The target is a plasmid stabilization system protein from Flavobacteriales, or possibly one domain of it.

Target sequence: MRYNLVILDQAQEEINQAYKYYLEISFSVMKSFDDQLEKAYQSLETNPFFQFRYKRLRALPFKSFPYMIFFDINEEEKVVYIYSVFNTNQSPEKYPDR

Starting nanobody, numbered sequentially along the chain: QVQLVESGGGLVQPGGRLRLSCAASGFTFGIVATQWYRQSPGTERELVAAIASVDDITDYGDSVKGRFTISRDNAKTTVYLEMNSLKPEDTATYYCSALQFGRDYWGRGTQVTVSS

The predicted pose of the binder on its target:
């Protein structure tokens, strides 16, 4: 069973900001972040049923970076909506409002 | 459909120069970075050069630093690799790769042969 991913506007901007941040360290670090994002996508595409973390959204943490993916599932359409790729160094008060 | 098309490869003498192009189309989101890799038969794929869309930050493999230059078209649809002072060891298939939000896309490659 495979889900399609839809990366919503807030998540796109957050990913762009993460790329900019890590690229200032090095291209290699930015590529490592990108690889972790790809692995997270693979997990969501194959089995997105992670425990709810905040209101209606589910969450998937990165293993090596301080980020968490907030998402929701449309089972009828087989689509995972990625609402946020959240930097966990921020206050939980800034979690996406879904 | 996302497509990356490399061009500009060919046969050139040692000390010569070539310009490779990577034309991108079909991307619905912005490309984060474009990279050139190369591979000779029996070897692992090797990073040659990379350019980020943010501030055109670049990176180069040690063996090509100072001889190759990566650049991006202002229209942001084509990335170039200027190869100067070419050596026989630069002989390889050159591949373009684009990063977009955790997805890697690859072209089919273009052959560069440096020989007398």

All structures and effects on binding described here are computed predictions, and none has been measured.

The first substitution is R103N, in the binder's CDR3, where the arginine lies against target Y41 and forms a salt bridge with E45. The variant is predicted to lose affinity relative to the parent sequence. It cannot be placed reliably on the target, so its contacts are unknown. Asparagine is short and neutral, and probably can neither reach across the tyrosine nor replace the charge pairing.

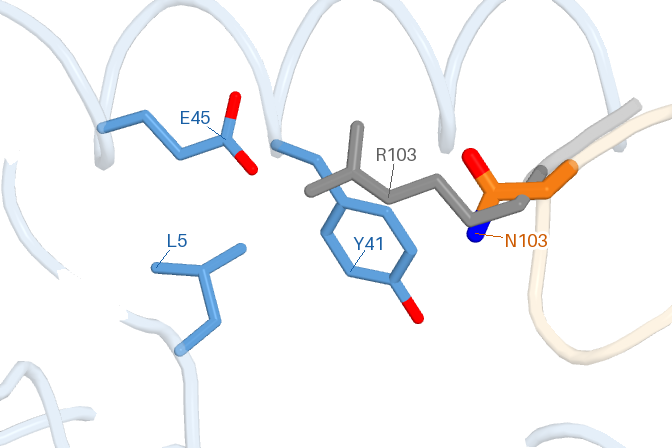
R103N near target L5, Y41 and E45, with the old side chain in gray, the new one in orange and target residues in blue. The close-ups each come from a single predicted structure, whose polar contacts are dashed; the text goes by what most predictions agree on, which may be fewer bonds.

G102F changes the neighboring glycine, whose backbone hydrogen-bonds to target Y19 and D34. Predicted binding goes down, and no trustworthy pose emerges. A backbone held this close to the target may leave little room for a ring, or the loop may need a conformation that glycine adopts most easily.

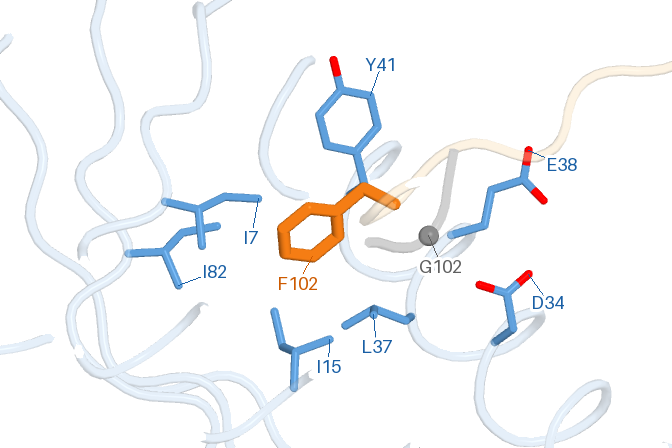
G102F among target I15, D34, L37, E38 and Y41.

Binder D104, also in CDR3, pairs with target K31 but sits near the like charges of target D34, D35 and E38. If you make D104E, computed binding stays about where it is. The glutamate keeps the salt bridge and is clear of target D35, though still close to D34 and E38. The extra methylene apparently does little to the balance of attraction and repulsion, and the aspartate stays.

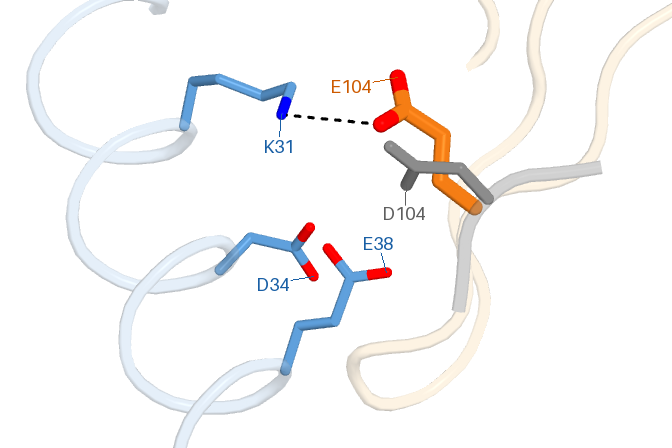
D104E with target K31, D34 and E38.

F29I+G102N alters both a CDR1 phenylalanine that rests on target Q12 and the glycine bonded to target Y19 and D34. This variant is predicted to bind far less strongly than the parent sequence, and its position on the target is uncertain. The two substitutions cannot be separated, though the earlier result at 102 makes loss of the glycine a plausible contributor.

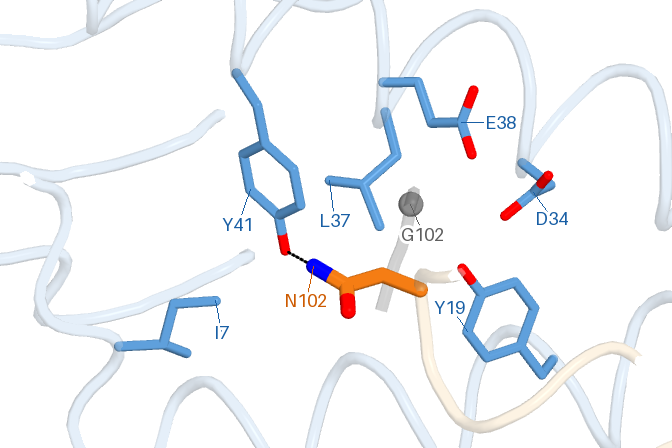
G102N with target Y19, D34, L37, E38 and Y41.

G102L puts an aliphatic side chain on that same hydrogen-bonding stretch of binder backbone. The variant is expected to lose a great deal of affinity, and again there is no dependable pose. Aromatic, polar and aliphatic replacements have now all fared poorly, the polar one alongside another change. This suggests that the trouble lies in having a side chain here at all.

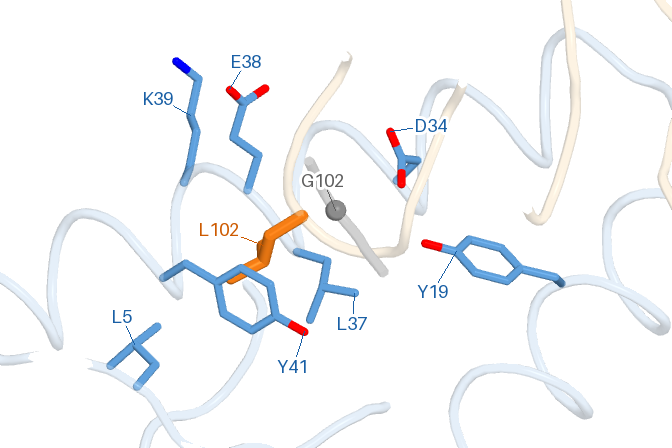
G102L laid onto the parent's pose, near target Y19, D34, L37, E38 and Y41.

V54L+F101L involves two loops. In CDR2, V54 touches target K20. In CDR3, F101 sits against target Q12, I15 and N16, with a backbone hydrogen bond to Y41. Predicted binding goes up with this pair, and the variant becomes the parent sequence. L54 still meets K20, while L101 gives up N16 but keeps Q12, I15 and the bond to Y41. Leucine may cover the lysine's aliphatic stem better at 54, or fit the helix more easily at 101, but neither substitution can be credited alone.

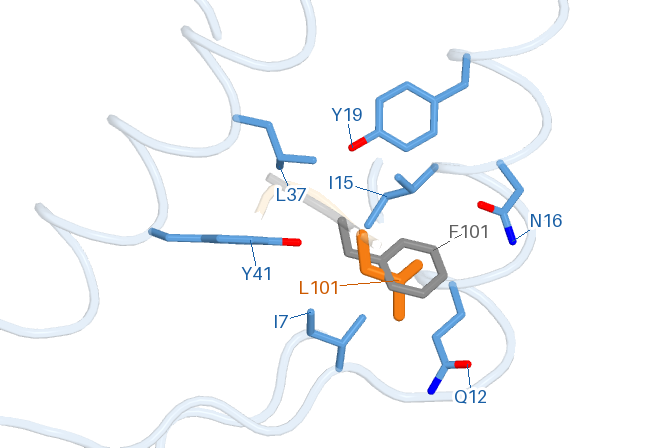
F101L with target Q12, I15, N16, Y19 and Y41.

Binder A33, in CDR1, touches target F27 with its methyl group. If you make A33F, modelled affinity rises, and the substitution is carried forward. The new ring reaches target Y19, L23, F27 and M30, so it probably fills a hydrophobic hollow that alanine leaves largely empty. Its surroundings adjust too: binder I31 now lies against target N16 and makes a backbone hydrogen bond to it, while binder V32 leaves Y19 and binder A52 leaves L23. Binder D104 also ends up farther from target D35.

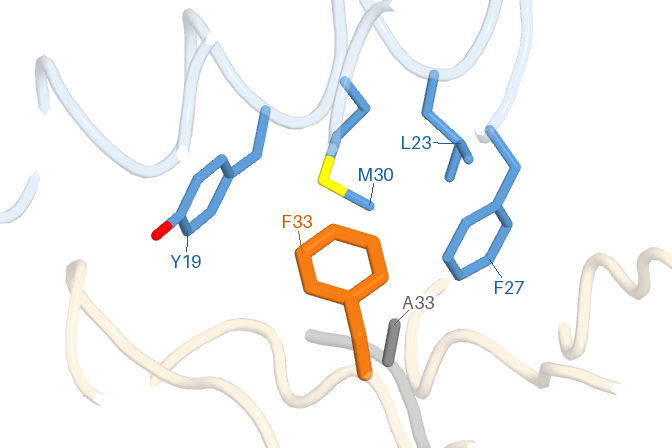
A33F with target Y19, L23, F27 and M30.

I51V trims a CDR2 residue that only grazes target F27. The variant is predicted to bind about as strongly as the parent sequence. Valine is just as marginal a contact, so the missing methyl group presumably matters little to the interface. The parent keeps its isoleucine.

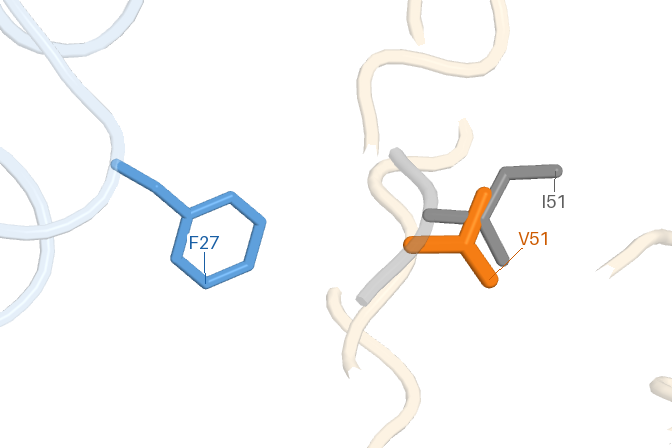
I51V and target F27.

L101P replaces the CDR3 leucine that contacts target Q12 and I15 and bonds to Y41 through its backbone. The variant is expected to lose much of its affinity, and no credible complex results. Proline has no amide hydrogen, restricts the backbone and reaches less far than leucine. It could therefore disturb both the loop's hydrogen bonding and its packing.

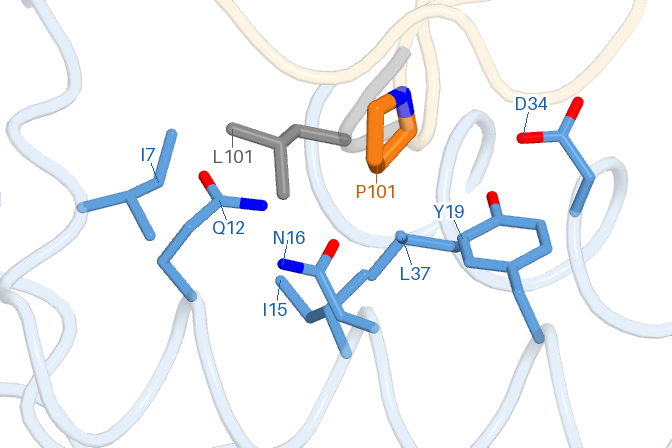
L101P with target Q12, I15, N16 and Y19.

Q35D changes a binder glutamine at the end of CDR1 that leans on target F27. Here computed binding goes up, and the variant takes over as the parent sequence. The aspartate trades that contact for a salt bridge with target K31. Binder I57 now reaches F27, while binder L99 loses its packing against target Y19 and K31. The likely source of the gain is the charge pairing, with a hydrophobic neighbor available to cover the ring.

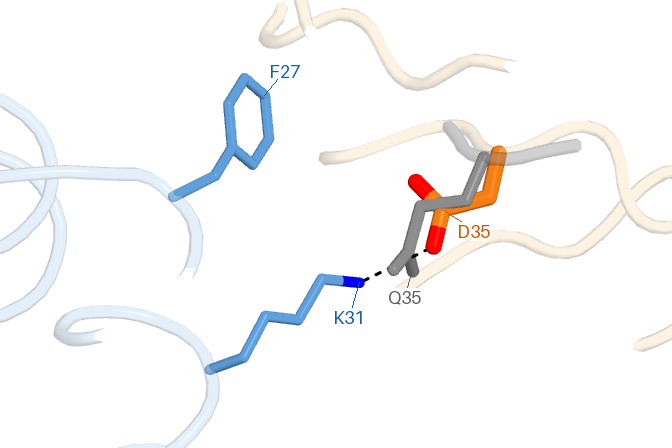
Q35D with target F27 and K31.

Binder T58, in CDR2, makes only a glancing contact with target F27. If you make T58L, predicted binding falls sharply, and the nanobody has no well-defined placement. So slight a contact does not explain the loss. Threonine favors extended backbone and may help hold this part of the binder in shape, but that is conjecture.

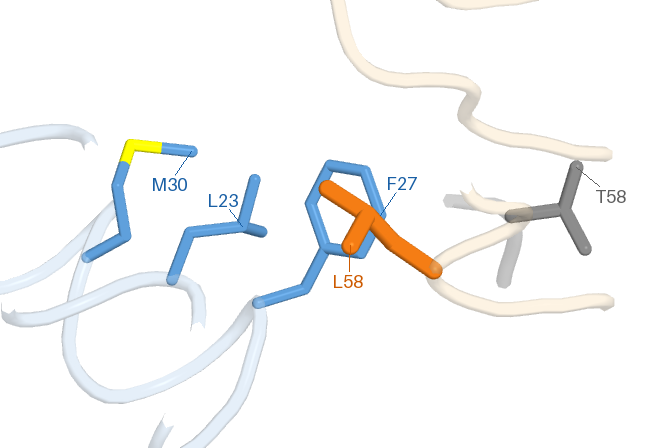
T58L laid onto the parent's pose, near target L23, F27 and M30.

I57W enlarges the adjacent CDR2 residue, which nestles against target L23 and F27. This variant is modelled as binding far less strongly than the parent sequence, with no reliable pose to inspect. Isoleucine already meets both target side chains, so a rigid indole may be too bulky. Unlike position 33, this site may have no spare space to fill.

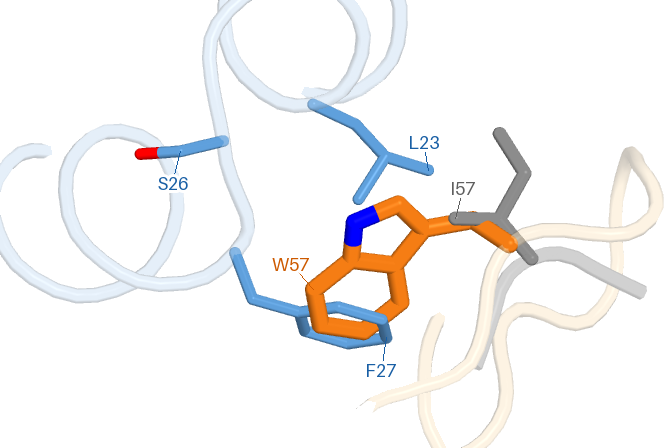
I57W laid onto the parent's pose, near target L23, S26 and F27.

G30S adds a small polar side chain to a CDR1 glycine that just brushes target N16. The variant is predicted to lose affinity by a wide margin, and how it would dock is unresolved. The direct contact is too slight to account for this. Glycine may instead permit a turn that presents the next binder residue, I31, to the target helix.

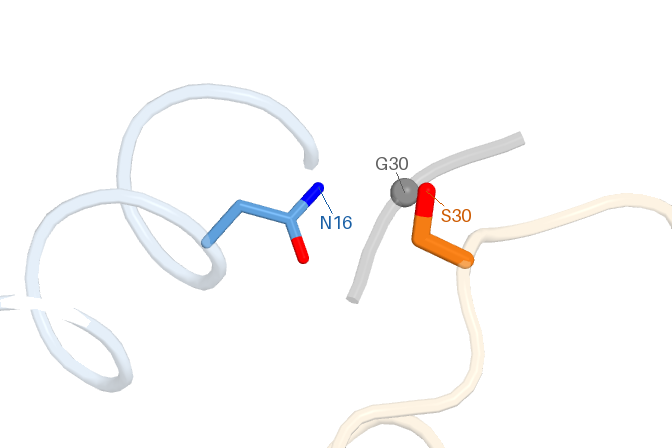
G30S laid onto the parent's pose, near target N16.

L101K introduces a positive charge where the binder's leucine meets target Q12 and I15 and its backbone bonds to Y41. Expected binding drops steeply, and no convincing pose is found. Both phenylalanine and leucine are accommodated here, which suggests a site suited to a sizable nonpolar group. Lysine would probably have to bury its charge without a partner.

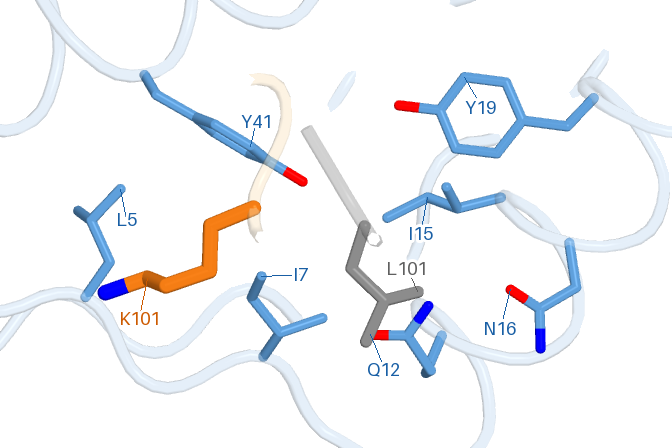
L101K with target I7, Q12, I15, N16 and Y41.

L99F+L101V changes two CDR3 leucines, L99 against target D34 and L101 against target Q12 and I15. If you make both substitutions, computed binding is much weaker and the binding mode cannot be assigned. A ring at 99 could crowd the helix, and valine at 101 could be too short to pack well. Either or both may be responsible.

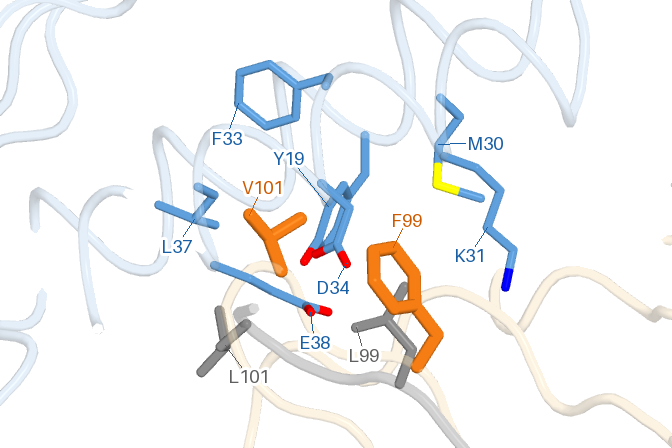
L99F+L101V laid onto the parent's pose, near target Y19, M30, K31, D34 and L37.

G30D places an acid at the CDR1 glycine that lightly touches target N16. The variant is predicted to bind far less strongly than the parent sequence. The aspartate finds no lasting partner, and binder I31 loses both its backbone hydrogen bond to target N16 and its packing on K20. Binder L99 regains target Y19, but binder D55 comes near the like charge of target E24. Since neutral serine also does badly here, a loop shape that depends on glycine is a likelier explanation than charge alone.

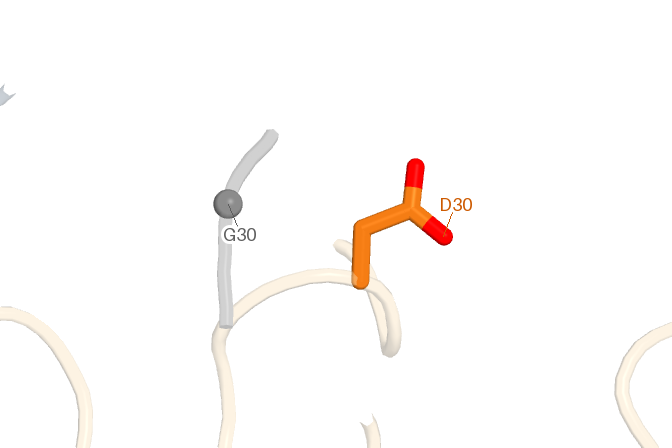
G30D with the old binder laid onto the new pose, and no target residue close enough to be drawn.

The best design overall carries A33F+Q35D+V54L+F101L. It is predicted to bind far better than the starting nanobody, although confidence in its modelled interface is only moderate.

Final sequence: QVQLVESGGGLVQPGGRLRLSCAASGFTFGIVFTDWYRQSPGTERELVAAIASLDDITDYGDSVKGRFTISRDNAKTTVYLEMNSLKPEDTATYYCSALQLGRDYWGRGTQVTVSS

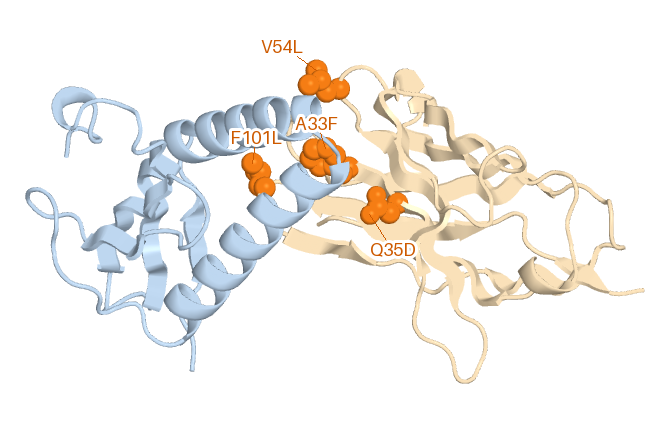
The final complex, with the target in pale blue, the binder in pale orange and the side chains that differ from the start as orange spheres.

The predictions favor a binder that covers the hydrophobic patch formed by target Y19, L23, F27 and M30 on this largely helical surface. An aromatic ring at binder position 33 spans the patch, helped by I57 against L23 and F27, and by A50 and D59 against F27. Nearby, the aliphatic binder residues I31 and L54 lie on target K20, and the backbone of I31 bonds to N16. In CDR3, position 101 suits a sizable nonpolar side chain such as leucine against target Q12 and I15, with its backbone bonded to Y41, while L99 rests on target D34.

Around this packing, the predictions favor complementary charges: an acid at binder position 35 for target K31, and arginine at 103 for target Y41 and E45. Binder D104 ends up near target D34 and E38 without its original salt bridge, and whether a neutral residue would serve better is untested. Glycine is preferred at 30 and at 102, where the backbone bonds to target Y19. The changes to avoid are side chains at those glycines, proline or lysine at 101, asparagine at 103, tryptophan at 57 and leucine at 58. As binder positions 30 and 58 show, a residue that hardly meets the target can still matter greatly to predicted binding.